# Substitutions in a minibinder against a winged helix-turn-helix protein

The target was a winged helix-turn-helix domain-containing protein from Alphaproteobacteria.

Target sequence: MPVLSLRIDFEDGGRLGPGKVRLLECIAEAGSISAGARAMGMSYKRAWDLVEETAKLAGAPVVETRSGGAHGGGAKLTEAGQHLLSTFRTIEKLAAEIAAPHIAKLATPSS

Starting minibinder sequence: MRIHLYLFENGVLMESLNAESEQEQRDYREAFAEIMGGKEFTEAERDDVMAEVSRRVEARKRARQ

Co-folded model of the target and the binder:
């Protein structure tokens, strides 16, 4: 079955696609950038580069790190990061609804 | 701001819903194949691959204008 892939291009040349969005999800779920990077199968350095690129898109930090006493540090999404994810998923959902007839054509067995 | 919608199957680009002509669809498919050489990409690679695809498609479109 065909899979829809959404990419949003911004005026300044920035791009937001499933890779950056998934990385932010993995960081939020895992509670650290290193664990999120591992879940995606990418290096820690690459993950930080993507976080910085995404912050440029949002105009603000998208991940905040915490120096957490006895439990050590961690990471979570900022309000801007959550807003970016929420917006991307909303657009993705709406786009899937619009694309449904095209996806159905590709799934036709005799095609 | 522009929104791009692509359809993939098994990691292969099937269609760009943004393409306005059959030539542009061909540009997308050819650029994707040039970069990937028939391989599938992971979700982590997708952003980098599609950024380069878009660059090549835009270059081809400029050459035709």
């Amino acid at each position: 079955m065909p899979v829809l892939s959404l990419r949003i291009d911004f005026e300044d040349g920035g791009r937001l696609g499933p890779g950056k969005v998934r990385l932010l999800e993995c960081i939020a779920e895992a509670g650290s950038i290193s664990a999120g990077a591992r879940a995606m199968g990418m290096s820690y350095k690459r993950a930080w580069d993507l976080v910085e690129e995404t912050a440029k898109l949002a105009g603000a930090p998208v991940v905040e790190t915490r120096s957490g006493g006895a439990h050590g540090g961690g990471a979570k999404l900022t309000e801007a990061g959550q807003h970016l994810l929420s917006t991307f998923r909303t657009i993705e959902k709406l786009a899937a609804e619009i694309a449904a007839p095209h996806i159905a054509k590709l799934a036709t067995p005799s095609s | 701001m522009r929104i791009h919608l692509y359809l993939f199957e098994n990691g292969v680009l099937m269609e760009s819903l943004n393409a306005e002509s059959e030539q542009e669809q061909r540009d997308y498919r050819e650029a994707f194949a040039e970069i990937m050489g028939g391989k599938e990409f992971t979700e982590a690679e997708r952003d980098d691959v599609m950024a380069e695809v878009s660059r090549r498609v835009e270059a081809r479109k400029r050459a035709r204008q």

All structures and binding outcomes described here were predicted computationally, and none was measured.

## Glu15Arg/Ile35Leu

Glu15Arg/Ile35Leu was predicted to leave the stability of the complex essentially unchanged, so the starting design remained the parent sequence. On the binder's second strand, Glu15 had only grazed target Leu106, whereas arginine rested against it, probably through its longer aliphatic stem. Binder position 35, in the first helix, made no lasting target contact with either side chain.

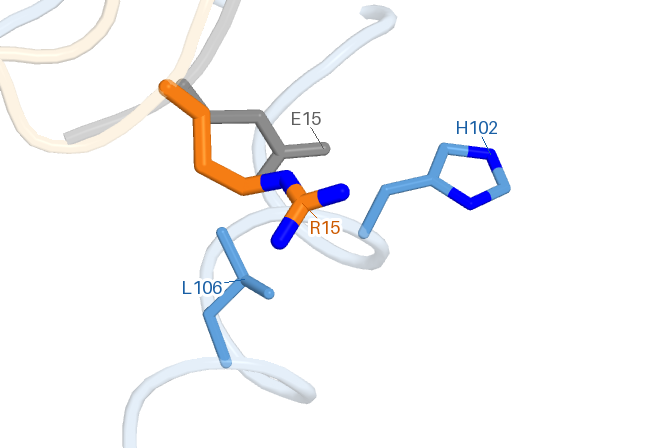
Glu15Arg near target His102 and Leu106, with the old side chain in gray, the new one in orange and target residues in blue. The close-ups each come from a single predicted structure, whose polar contacts are dashed; the text counts only contacts that most of the models share.

## Ile3Trp/Glu9Met

Ile3Trp/Glu9Met was predicted to destabilize the complex severely. In the binder's first strand, Ile3 had lightly touched target Leu6, Arg7 and Ile8, while Glu9 lay against target Met1. The candidate could not be placed reliably on the target. A bulky indole may have disturbed the strand, although its effect was not separable from that of the methionine.

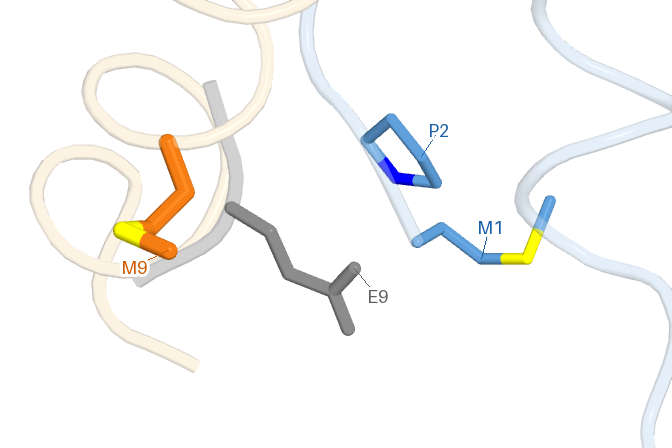
Glu9Met overlaid on the parent's pose, with target Met1 and Pro2.

## Tyr6Phe/Asp47Lys

A large destabilization was predicted for Tyr6Phe/Asp47Lys, which gave no well-defined binding mode. Binder Tyr6 had paired with the backbone of target Ser5 and hydrogen-bonded to target Arg7. Asp47, in the binder's second helix, had accepted hydrogen bonds from the backbone of target Gly19 and Lys20. Phenylalanine lacks the hydroxyl and lysine cannot replace a carboxylate as an acceptor, so either change could have contributed.

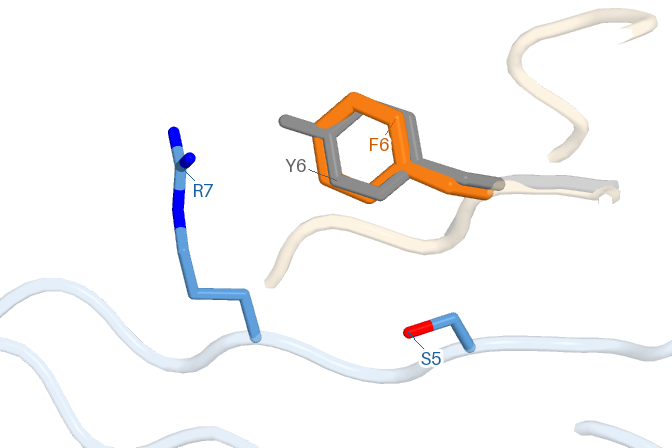
Tyr6Phe with target Ser5 and Arg7.

## Phe8Asp/Arg46Lys

The Phe8Asp/Arg46Lys candidate was predicted to destabilize the complex greatly. Binder Phe8 had paired with the backbone of target Val3 and covered target Ser5, while binder Arg46 met target Pro18. No dependable arrangement emerged after substitution. Exchanging an aromatic ring for a small charged group in the pairing strand was the more drastic change, but it was not tested alone.

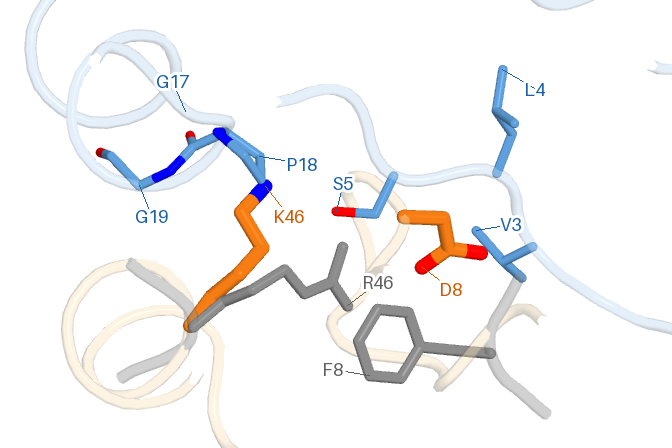
Phe8Asp/Arg46Lys overlaid on the parent's pose, with target Val3 to Ser5 and Gly17 to Gly19.

## Glu43Tyr/Ala44Glu

Together, Glu43Tyr/Ala44Glu were predicted to be strongly destabilizing, and the binder's position became uncertain. In the loop before its second helix, Glu43 had lain against target Arg22, and Ala44 had brushed target Met40 and Met42. The pair removed an acid from beside an arginine and introduced one beside nonpolar methionines, plausibly a poorer match at both sites.

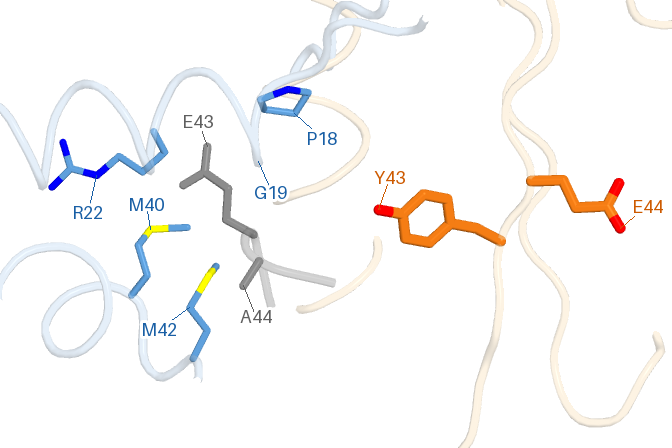
Glu43Tyr/Ala44Glu overlaid on the parent's pose, near target Arg22, Met40 and Met42.

## Leu7Arg/Leu17Glu

For Leu7Arg/Leu17Glu, the prediction was a much less stable complex. Binder Leu7 had occupied a hydrophobic patch formed by target Pro2, Leu4 and Ile103, whereas binder Leu17, in a loop, had no persistent target contact. Burying a charge in that patch would probably be costly, though the candidate yielded no trustworthy structure in which to check this.

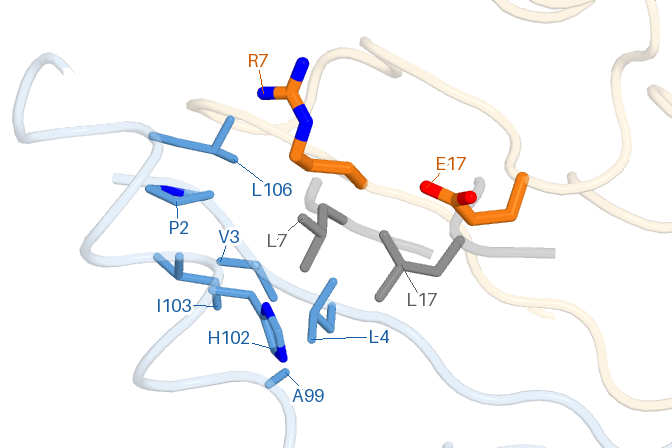
Leu7Arg/Leu17Glu with target residues including Pro2, Leu4, Ile103 and Leu106.

## Glu43Leu

On its own, Glu43Leu was predicted to destabilize the complex sharply. The binder's glutamate had sat against target Arg22, and with leucine there the binder had no clear placement. This single substitution suggested that a negative charge, or at least a polar side chain, suited the loop better than a hydrocarbon of similar size.

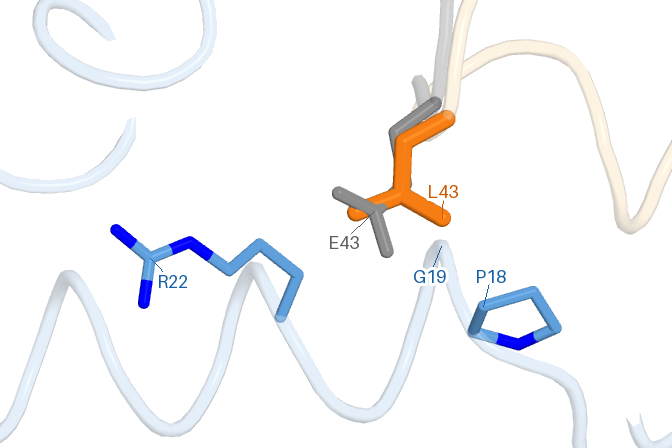
Glu43Leu overlaid on the parent's pose, with target Pro18, Gly19 and Arg22.

## Arg46Ile

Arg46Ile was predicted to stabilize the complex and was adopted into the parent sequence. In the binder's second helix, arginine had rested on target Pro18, while isoleucine only skimmed target Pro18 and Gly19. Binder His4 also lost a hydrogen bond to target Arg7. The contacts therefore did not explain the gain, although removing a positive charge near an arginine-rich target surface may have helped.

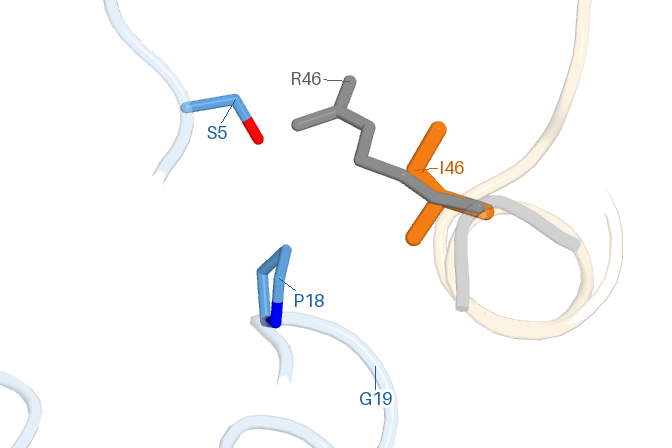
Arg46Ile with target Ser5, Pro18 and Gly19.

## Ile3Ser/Leu7Met

Relative to the new parent sequence, Ile3Ser/Leu7Met was predicted to destabilize the complex heavily, leaving no reliable binding mode. Binder Ile3 had made only marginal target contact, while binder Leu7 sat against target Leu4 and Ile103. Serine may have weakened the strand, and flexible methionine may have fitted the patch less well, but the effects were not separated.

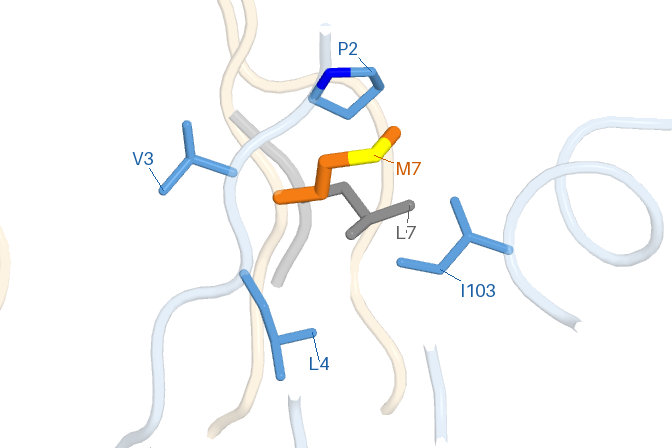
Leu7Met overlaid on the parent's pose, with target Pro2, Val3, Leu4 and Ile103.

## Ile3Val/Phe8His

Ile3Val/Phe8His brought a large predicted loss of stability. Valine shortened a binder side chain that scarcely reached target Leu6 to Ile8, and histidine put a smaller, more polar ring where binder Phe8 had covered target Ser5. New contacts could not be assigned with confidence. At least one of these strand positions appeared sensitive to even a modest change.

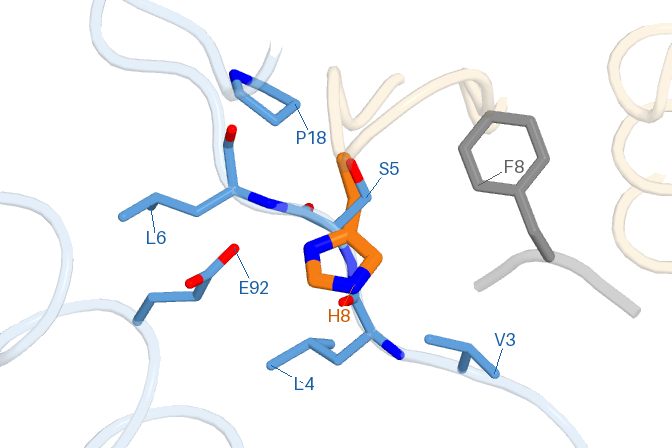
Phe8His overlaid on the parent's pose, with target Val3 to Leu6, Pro18 and Glu92.

## Leu17Met

The single substitution Leu17Met was predicted to destabilize the complex severely. This binder loop residue had made only glancing contact with target Leu4, yet the candidate could not be positioned reliably. The interface contacts did not account for so large an effect; leucine may instead have supported the binder's own fold.

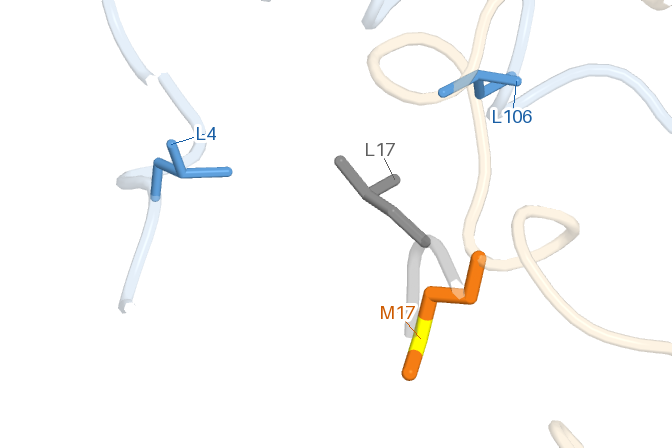
Leu17Met overlaid on the parent's pose, with target Leu4 and Leu106.

## Glu15Arg/Glu40Ala

Stabilization of the complex was predicted for Glu15Arg/Glu40Ala, and both substitutions joined Arg46Ile in the parent sequence. Binder Arg15 again turned a faint contact with target Leu106 into a fuller one, while binder loop position 40 had no regular target contact before or after. Because Glu15Arg had brought no gain alongside Ile35Leu, the benefit may have depended on Glu40Ala or on the Ile46 background.

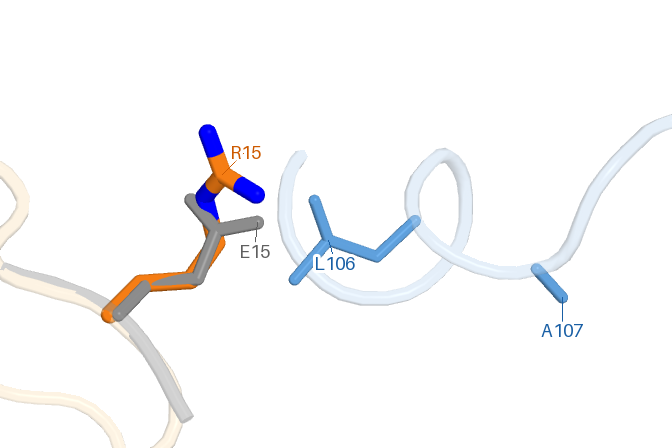
Glu15Arg with target Leu106 and Ala107.

## Glu9Ser/Asp47Trp

With Glu9Ser/Asp47Trp, the complex was predicted to be far less stable, and its geometry was unresolved. Binder Glu9 had contacted target Met1. Binder Asp47 had fitted against target Gly17 and Gly19 and bonded to the backbone of target Gly19 and Lys20. Such amides at the start of a helix suit a small carboxylate, a role that neither tryptophan nor the earlier lysine could fill, although neither was tested alone.

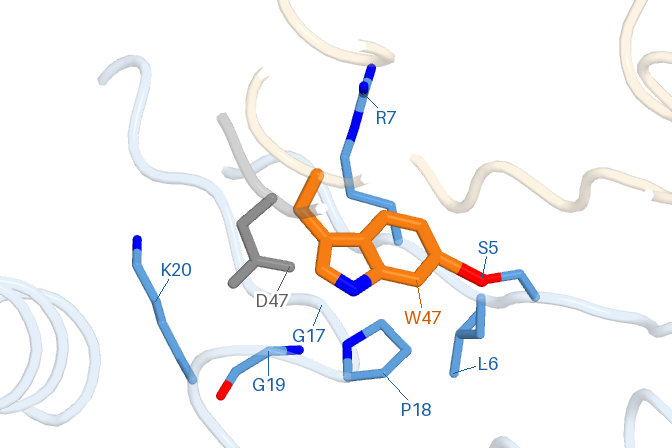
Asp47Trp with target Ser5 to Arg7 and Gly17 to Lys20.

## Leu7Ala/Phe8Met

Leu7Ala/Phe8Met was predicted to destabilize the complex greatly, and no credible placement was found. Alanine removed most of the binder side chain that had met target Pro2, Leu4 and Ile103, and methionine replaced the ring over target Ser5. Both can still form backbone hydrogen bonds, which suggested that strand pairing also needed support from the side chains.

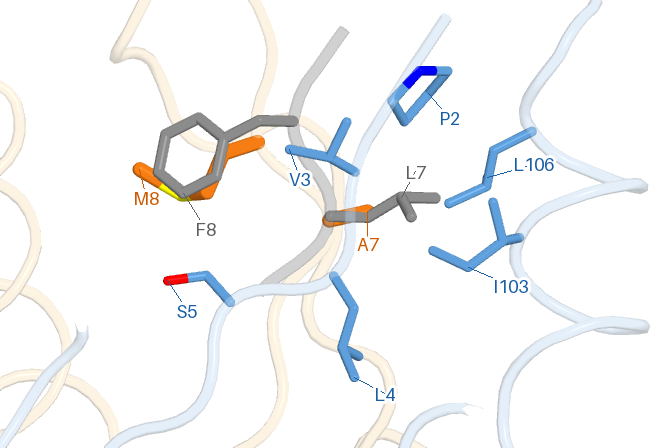
Leu7Ala/Phe8Met with target Pro2 to Ser5, Ile103 and Leu106.

## Met1Phe/Glu43Met

Predicted stability fell steeply with Met1Phe/Glu43Met. Binder Met1 had lain against target Ile8 and Phe10 and made a backbone hydrogen bond to target Glu11. In this parent sequence, binder Glu43 formed a salt bridge with target Arg22, which methionine could not preserve. A rigid ring at the terminus may also have fitted poorly, but the candidate's structure was too uncertain to tell.

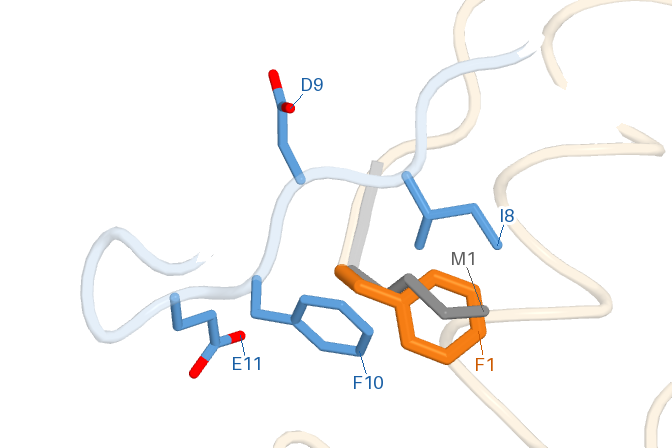
Met1Phe with target Ile8, Asp9, Phe10 and Glu11.

## Leu7Ile/Glu9Leu

Leu7Ile/Glu9Leu was predicted to be highly destabilizing and gave no dependable model of the complex. Isoleucine kept binder position 7 hydrophobic but branched closer to the backbone, possibly spoiling the fit against target Pro2, Leu4 and Ile103. Loss of binder Glu9, which had rested on target Met1, was an equally open explanation.

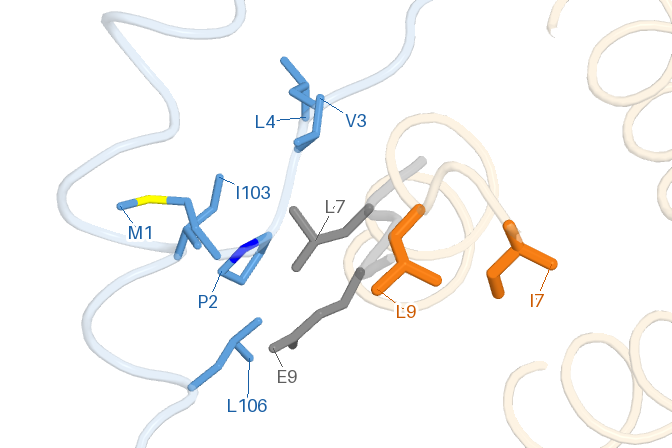
Leu7Ile/Glu9Leu overlaid on the parent's pose, with target Met1 to Leu4, Ile103 and Leu106.

## Arg2Gln/Glu43Leu

Arg2Gln/Glu43Leu was predicted to destabilize the complex. Binder Gln2 retained the backbone pairing with target Asp9, and binder Leu43 touched target Pro18 and Arg22 but gave up the salt bridge. Elsewhere, binder Tyr6 gained a hydrogen bond to target Arg7, while binder Met1 lost its contacts with target Phe10 and Glu11. The penalty was smaller than for Glu43Leu alone in the starting design, but again fitted a preference for glutamate.

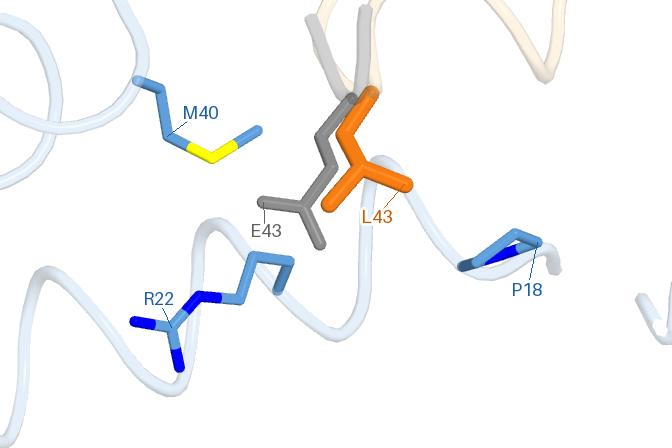
Glu43Leu with target Pro18, Arg22 and Met40.

## Met14Ile/Phe41Val

The Met14Ile/Phe41Val candidate was predicted to stabilize the complex and became the parent sequence. On the binder's second strand, Met14 had lacked a consistent target contact, whereas isoleucine reached target Pro2. Binder loop position 41 made no sustained contact in either form, and binder Ile46 settled against target Pro18. Added nonpolar contact with these prolines was a plausible cause, but neither substitution could be credited individually.

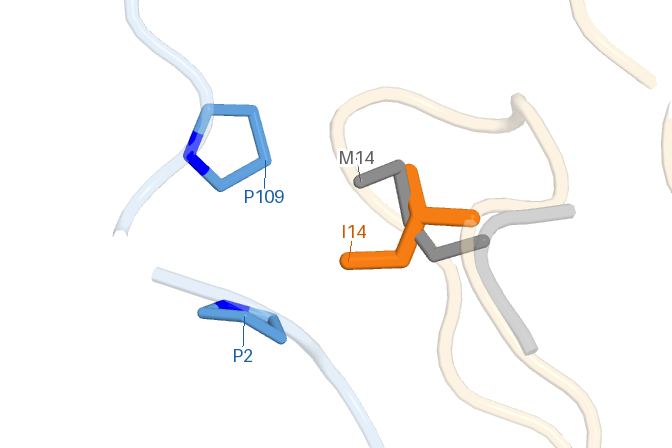
Met14Ile with target Pro2 and Pro109.

## His4Arg/Tyr6Ile

A less stable complex was predicted for His4Arg/Tyr6Ile, and the parent sequence was retained. Both binder positions kept their backbone pairing, with target Arg7 and Ser5 respectively. Arginine exchanged histidine's side-chain hydrogen bonds to target Arg7 and Asp9 for a salt bridge with that aspartate, and binder Met50 gained contact with target Arg7. Repulsion between the neighbouring arginines, or loss of the tyrosine ring, may have outweighed these additions.

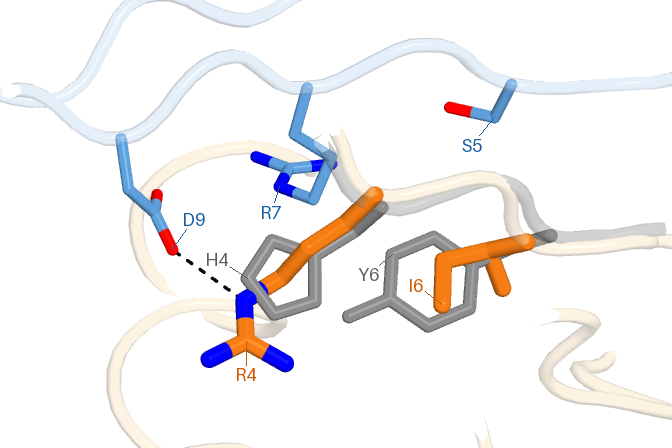
His4Arg/Tyr6Ile with target Ser5, Arg7 and Asp9.

## Met14Ile/Glu15Arg/Glu40Ala/Phe41Val/Arg46Ile in combination

The best design carried these five substitutions and was predicted to form a far more stable complex than the starting minibinder, with a confidently modelled interface.

Final sequence: MRIHLYLFENGVLIRSLNAESEQEQRDYREAFAEIMGGKAVTEAEIDDVMAEVSRRVEARKRARQ

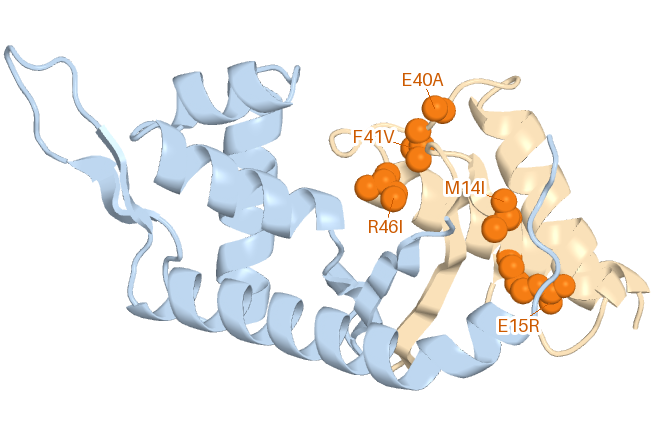
The whole final complex, with the target in pale blue, the binder in pale orange and side chains that differ from the start as orange spheres.

## Features favored by the predictions

The predictions favored a binder strand whose positions 2, 4, 6 and 8 paired with the backbone of target Asp9, Arg7, Ser5 and Val3. Its preferred side chains were a hydrogen-bonding histidine at 4, a leucine at 7 for the patch around target Leu4 and Ile103, and aromatic rings at 6 and 8. A second site relied on binder acids: Glu43 beside target Arg22, Asp47 at the backbone of target Gly19 and Lys20, and the unvaried Asp48 opposite target Arg46. Around these sites, binder Ile14, Ile46 and Arg15 supplied contact with nonpolar target Pro2, Pro18 and Leu106, respectively.

The predictions disfavored charged or smaller residues at binder positions 7 and 8, removal of the acids at 9, 43 and 47, and even conservative changes at Ile3 and Leu17, despite their slight target contact. Only binder positions 17, 43 and 46 were substituted singly, so the other preferences were inferred from paired changes and modelled contacts.